# Nanobody variants against RNA 2',3'-cyclic phosphodiesterase

The target is RNA 2',3'-cyclic phosphodiesterase from Aquifex aeolicus: MKVVRAFVGFFTSKSINEVAERIKKEVDLKIMGKWVEPQNVHMTLQFLGDITEAQAIEVIKNLQEISKKNIPFRIKYKGLGVFPDVKRPRVLWIGVSEGANKLTNLAKEVARLNAKKGIIPKNSKNFVPHVTICRIKSYDRKTLNELLRKYRTVEFGEDEVNKIALISSTLTSVGPIYTVVEEFYLGG

The starting nanobody, numbered sequentially along the chain, is: QVQLVESGGGMVQPGGSLRLSCAASGFTFSYYDMSWVRRAPGKGPEWVSTIDPSGDYTYYADSVKGRFTISRDNAKNTLYLQMNSLKPEDTALYYCARDMYEYSYGTSYDHWGQGTQVTVSS

The two are predicted to dock like this:
Amino acid sequence: MKVVRAFVGFFTSKSINEVAERIKKEVDLKIMGKWVEPQNVHMTLQFLGDITEAQAIEVIKNLQEISKKNIPFRIKYKGLGVFPDVKRPRVLWIGVSEGANKLTNLAKEVARLNAKKGIIPKNSKNFVPHVTICRIKSYDRKTLNELLRKYRTVEFGEDEVNKIALISSTLTSVGPIYTVVEEFYLGG
Amino acid sequence: QVQLVESGGGMVQPGGSLRLSCAASGFTFSYYDMSWVRRAPGKGPEWVSTIDPSGDYTYYADSVKGRFTISRDNAKNTLYLQMNSLKPEDTALYYCARDMYEYSYGTSYDHWGQGTQVTVSS
């Protein structure tokens, strides 16, 4: 059975696409890992994991329905954070201030419709909007703490959320390659 | 459907070693971060170790660093935990978990095995 690794989401605009490269240079090897390339910077609304072609078709139908029921909205990117927590930082990310509730509602709607077709990752109930910029391998604790404090209230830019897509990923030795399978513009 | 089946637990004396295995099926194993999580009697779950999809990056709780080694064999869809220099404090039910922490808030495991018991007693 052929499957693809996929998620529902959208790529970010130019306003934040190069933040990962700027932060990487600022920390100067004191935070090391897989830093996200500008073309790969994205917002995930729902990670689907492995899906079949039949499941992808159902997801696409659901995204078309969702796009008709939602209008574009603005979001503002603000602050840096880590997952799972500051004592065990494995992912460095950019947060969302304005529009975070609308993103959360959109993610819940995506998850709800896909669940009706048996396409469930069940973890969307605790969704927090974020944009990953580094998957951390190693770090200097002082550098990381100072970085998080420095950027806590910094606004990195804005986006208009005007489309949603089914995106597939292929892992390679140099990082993931993302392919838009299908996208839909919001506008009802 | 996603299935994770742990094995390799048992009773061992302090200072001993055990190797845990987790057989994965129902998903493309090589796409996912995988974690070991343990639950001691009367305690909540405690993260032990994580390994990235390629096996290049490994992460350990401070309590097990230097004693435990996580690894994976993507050709066999199997996750491993080599546990050396075991202590009574390592006594717990050990779970294999598919780790989704990037897409959730803190540690987020979307599928768990049934666990394998490790008991370290003199």

All structures and binding effects here are computed, not measured.

## 1. S35->D/S108->T

The binder's S35, in CDR1, grazes target R90, while S108 in CDR3 has no steady partner. This variant is expected to be a weaker binder than the starting design, which remains the parent. D35 forms a salt bridge with R90 and T108 brushes it, but the pose shifts and CDR1 loses hydrogen bonds to target D50 and R5. Those losses may outweigh the new bridge.

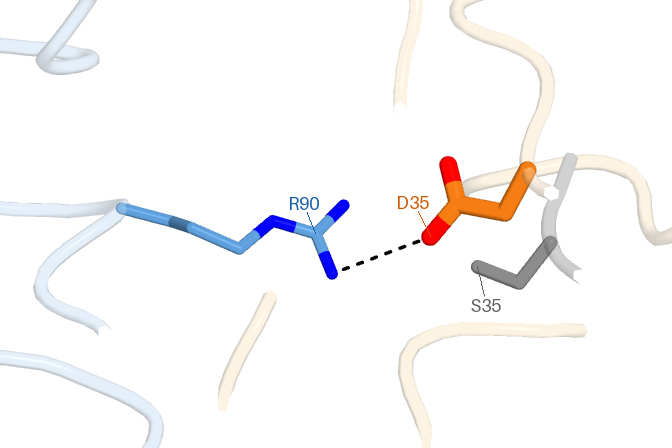
S35->D beside target R90, with the old side chain gray, the new one orange and the target blue. These views use one predicted model apiece and draw its polar contacts as dashes; a bond that most other predictions lack is treated as absent in the text.

## 2. D99->Q/Y105->L

In CDR3, D99 pairs with target R90, and Y105 rests against target F83 and V128. Predicted binding is far weaker, so the parent stays. The variant cannot be placed reliably on the target. Losing the charge, the ring or both could be responsible.

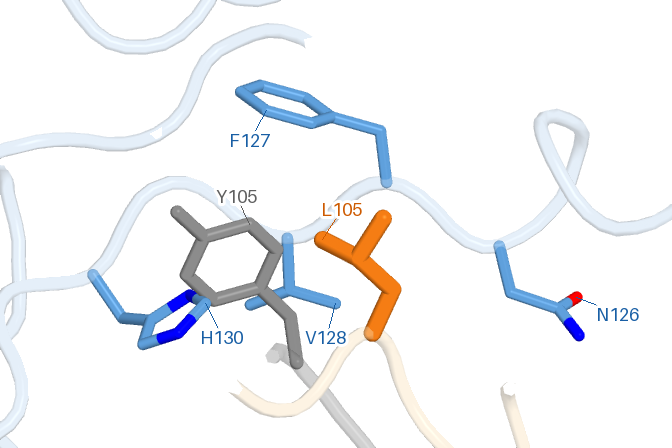
Y105->L near target N126, F127, V128 and H130, with the old binder overlaid on the new pose.

## 3. D99->E/S108->E

Here D99, the partner of target R90, is lengthened, and the unengaged S108 becomes acidic. Expected binding is about the same, and neither mutation is kept. E99 preserves the bridge and E108 adds one to target R88, but a shifted pose again costs CDR1 hydrogen bonds, perhaps cancelling the gain.

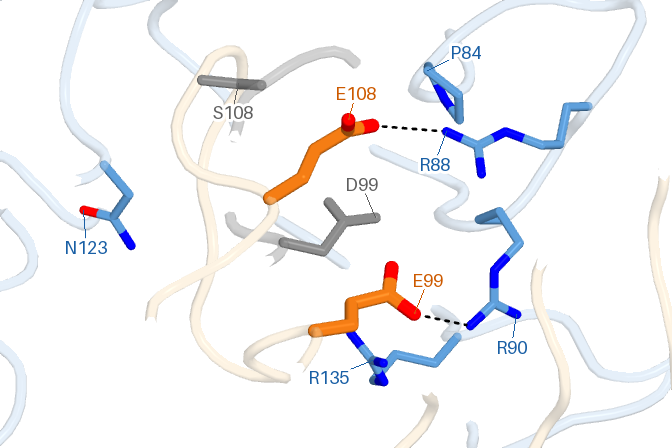
D99->E/S108->E with target P84, R88, R90, N123 and R135.

## 4. S104->G/S108->D

In CDR3, S104 only skims target F83 and N126, and S108 makes no lasting contact. The variant is expected to be a stronger binder and becomes the parent. G104 makes a backbone-to-backbone hydrogen bond with target V128, D108 lightly touches target N123, and binder D33 gains a salt bridge to target R135. Glycine plausibly lets the backbones meet, though the two mutations' contributions cannot be separated.

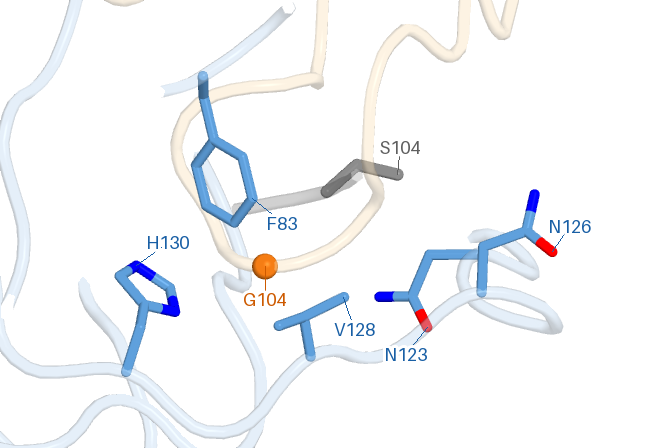
S104->G among target F83, N123, N126, V128 and H130.

## 5. G104->T

A branched side chain is added at G104, whose backbone bonds to target V128. The prediction is a weaker binder, and glycine stays. T104 loses that bond and only grazes target F83 and P84 as the pose shifts, suggesting that the close approach leaves little room for a side chain.

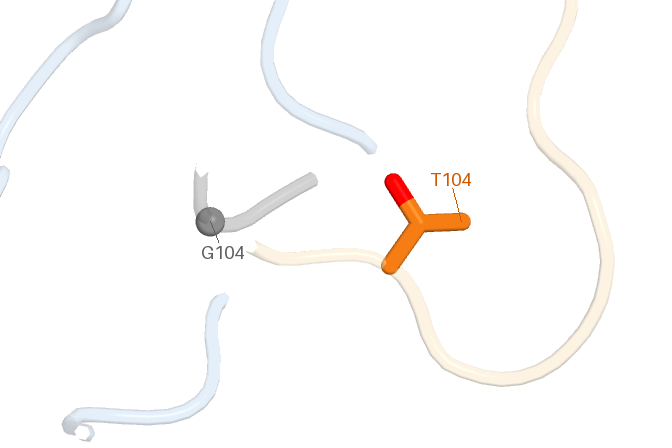
G104->T, with the old binder overlaid on the new pose and no target residue near enough to draw.

## 6. Y59->V

Y59 in CDR2 lies against target R90 and hydrogen-bonds to the backbone of target I136. Modelled binding is essentially unchanged, and the parent keeps tyrosine. V59 contacts target K137 instead, while the binder's framework W47 moves from target R88 to R90. This edge of the interface seems able to trade contacts.

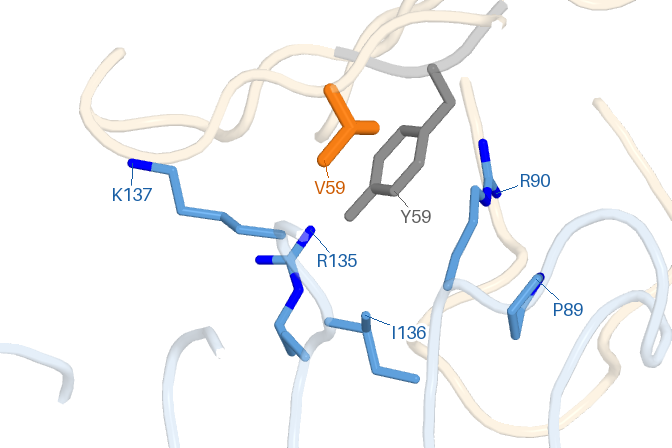
Y59->V with target P89, R90, R135, I136 and K137.

## 7. Y101->A

This mutation removes a CDR3 ring that touches target F83, P84, R90 and V91. A far stronger binder is expected, and it becomes the parent. A101 retains only the P84 contact, while binder D108 gains a salt bridge to target R88. The tyrosine may have crowded this patch, with alanine letting the loop settle. A residue can touch a great deal without helping.

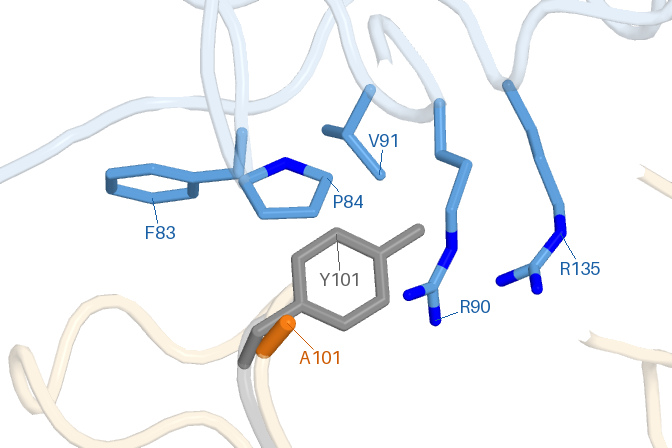
Y101->A against target F83, P84, R90, V91 and R135.

## 8. F27->R

F27 in CDR1 makes only marginal contact with target D50. With arginine there, the nanobody is expected to be a far weaker binder, so the mutation is dropped. R27 reaches target V3, but its neighbors T28, Y31 and Y32 lose contacts with target D50, V4 and G49, respectively. The phenylalanine probably supports the shape of CDR1 from within.

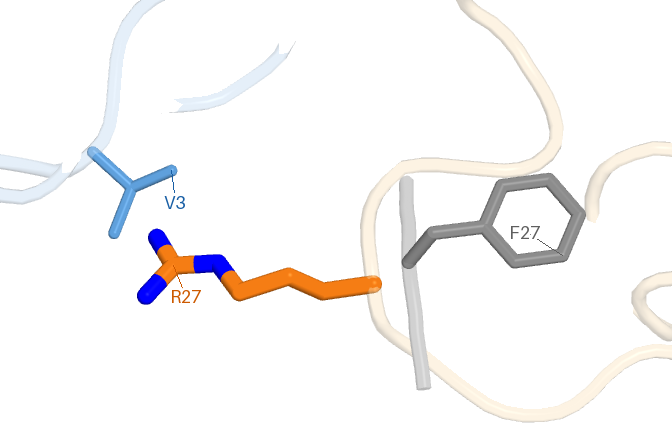
F27->R near target V3, with the old binder overlaid on the new pose.

## 9. Y105->F

In the parent's CDR3, Y105 hydrogen-bonds to the backbone of target F47 and lies against target N123, S124 and F127. Predicted binding weakens slightly, and the parent stands. F105 keeps the packing and adds target L45 and Q46, but has no hydroxyl for the hydrogen bond, which may explain the small cost.

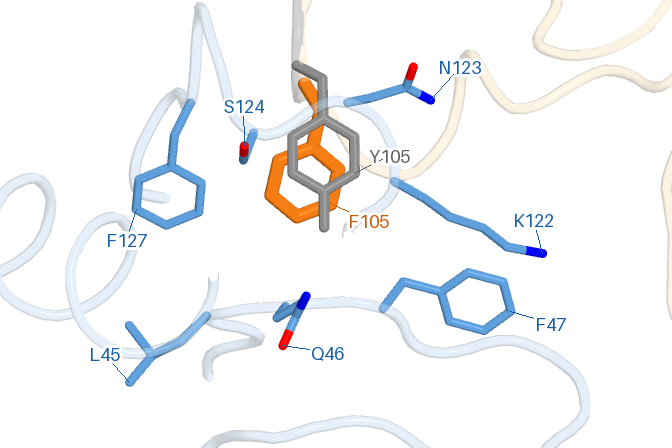
Y105->F among target L45, Q46, F47, N123, S124 and F127.

## 10. T28->R

T28 in CDR1 holds target D50 through both backbone and side-chain hydrogen bonds. This variant is expected to be a weaker binder and is set aside. R28 forms a salt bridge with D50, but the threonine's bonds disappear, and binder Y31 and Y32 lose some packing. A short polar group apparently suits this spot better than a long, flexible one of complementary charge.

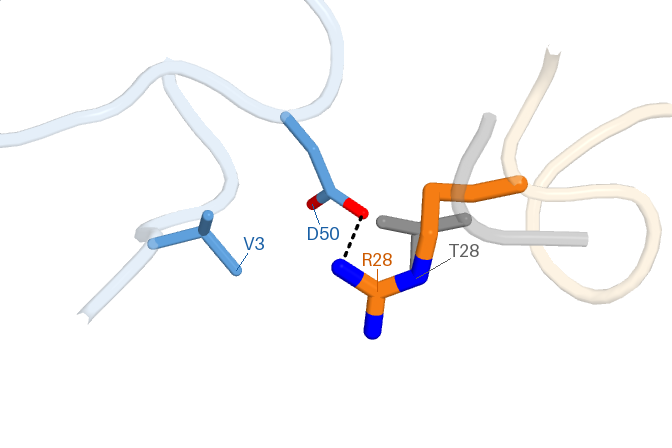
T28->R beside target V3 and D50.

## 11. Y105->W

A larger ring replaces Y105, which bonds to the target's F47 backbone and touches its N123, S124 and F127. The result is expected to be a slightly stronger binder and is carried forward. W105 hydrogen-bonds to the backbone of target L45, keeps N123 and F127, and reaches the target helix at A107, K108 and A111. The indole likely helps by covering more surface while still offering a donor, which phenylalanine lacks.

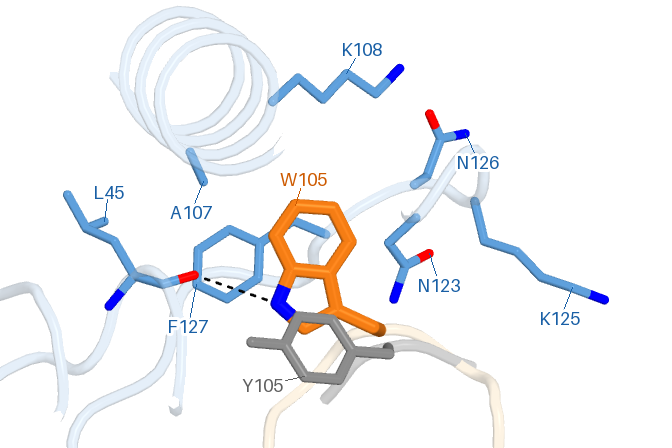
Y105->W with target L45, A107, K108, N123 and F127.

## 12. Y31->E

Y31 in CDR1 spreads over target V3, V4, R5 and D50, with hydrogen bonds to V3 and R5. Weaker binding is predicted, so tyrosine stays. E31 still touches R5 but puts negative charge near D50, and binder T28 loses its backbone bond to that aspartate. Repulsion and lost ring packing probably both contribute.

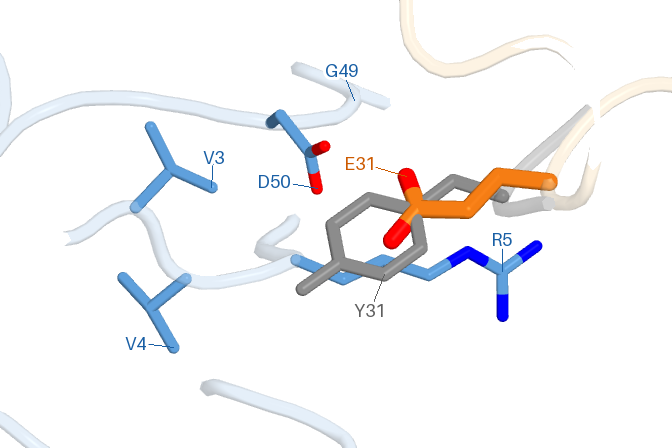
Y31->E with target V3, V4, R5, G49 and D50.

## 13. T107->Q

T107 in CDR3 just brushes target N123 and K125. The variant is expected to bind about as well as the parent, which is retained. Q107 is similarly loose against target K122 and N123, consistent with a peripheral position.

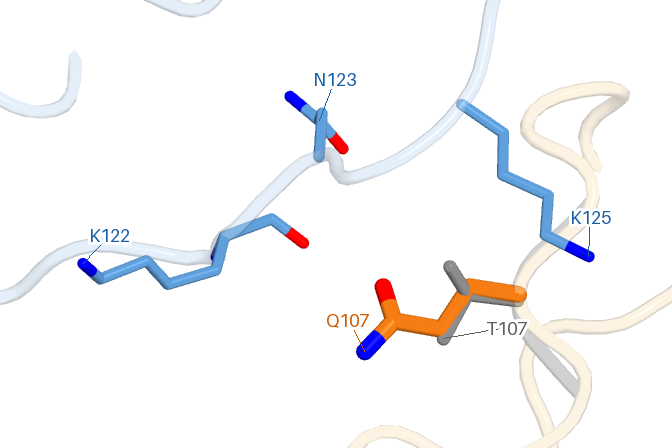
T107->Q near target K122, N123 and K125.

## 14. Y59->A/G104->S

Binder Y59 contacts target R90 and I136, and G104 bonds to the backbone of target V128. Mutating both is expected to give a far weaker binder, and neither change is kept. The nanobody adopts a different pose, with A59 grazing target K137 and S104 only skimming target F83, N123 and H130. Since valine is tolerated at 59 and threonine is costly at 104, serine is the likelier cause, but this variant does not isolate it.

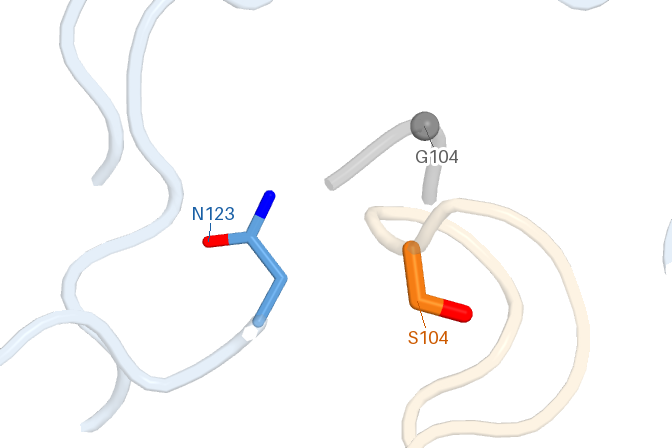
G104->S near target N123, with the old binder overlaid on the new pose.

## What the predictions favor

The best design carries Y101->A/S104->G/Y105->W/S108->D and is expected to be a far stronger binder than the start: QVQLVESGGGMVQPGGSLRLSCAASGFTFSYYDMSWVRRAPGKGPEWVSTIDPSGDYTYYADSVKGRFTISRDNAKNTLYLQMNSLKPEDTALYYCARDMAEYGWGTDYDHWGQGTQVTVSS

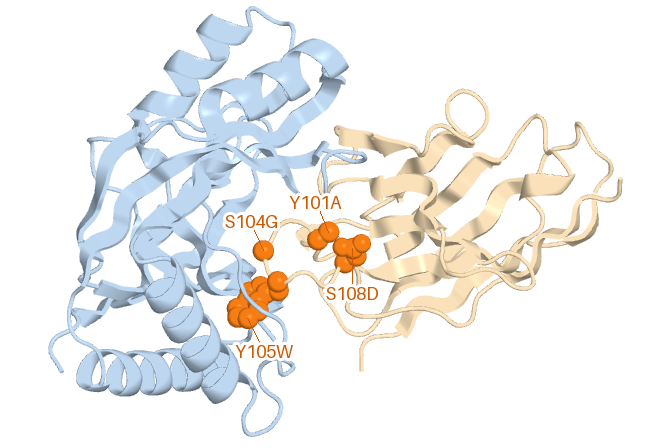
The final complex, with the target pale blue, the binder pale orange and side chains that differ from the start as orange spheres.

In this confidently modelled complex, CDR1 grips the target around D50. The predictions favor a short hydrogen-bonding T28 and an aromatic Y31, with Y32 alongside and F27 as likely support. Binder D33 and D99 pair with target R90, E102 with target R135, and D108 with target R88, so acidic side chains suit this basic surface, although extra bridges need not help when the pose shifts.

In CDR3, the predictions favor a small residue at 101, glycine at 104 against the target's V128 backbone, and a large aromatic with a hydrogen-bond donor at 105. Binder positions 59 and 107 appear more forgiving. The choices to avoid are arginine at 27 or 28, negative charge at 31, a bulky ring at 101 and a side chain at 104.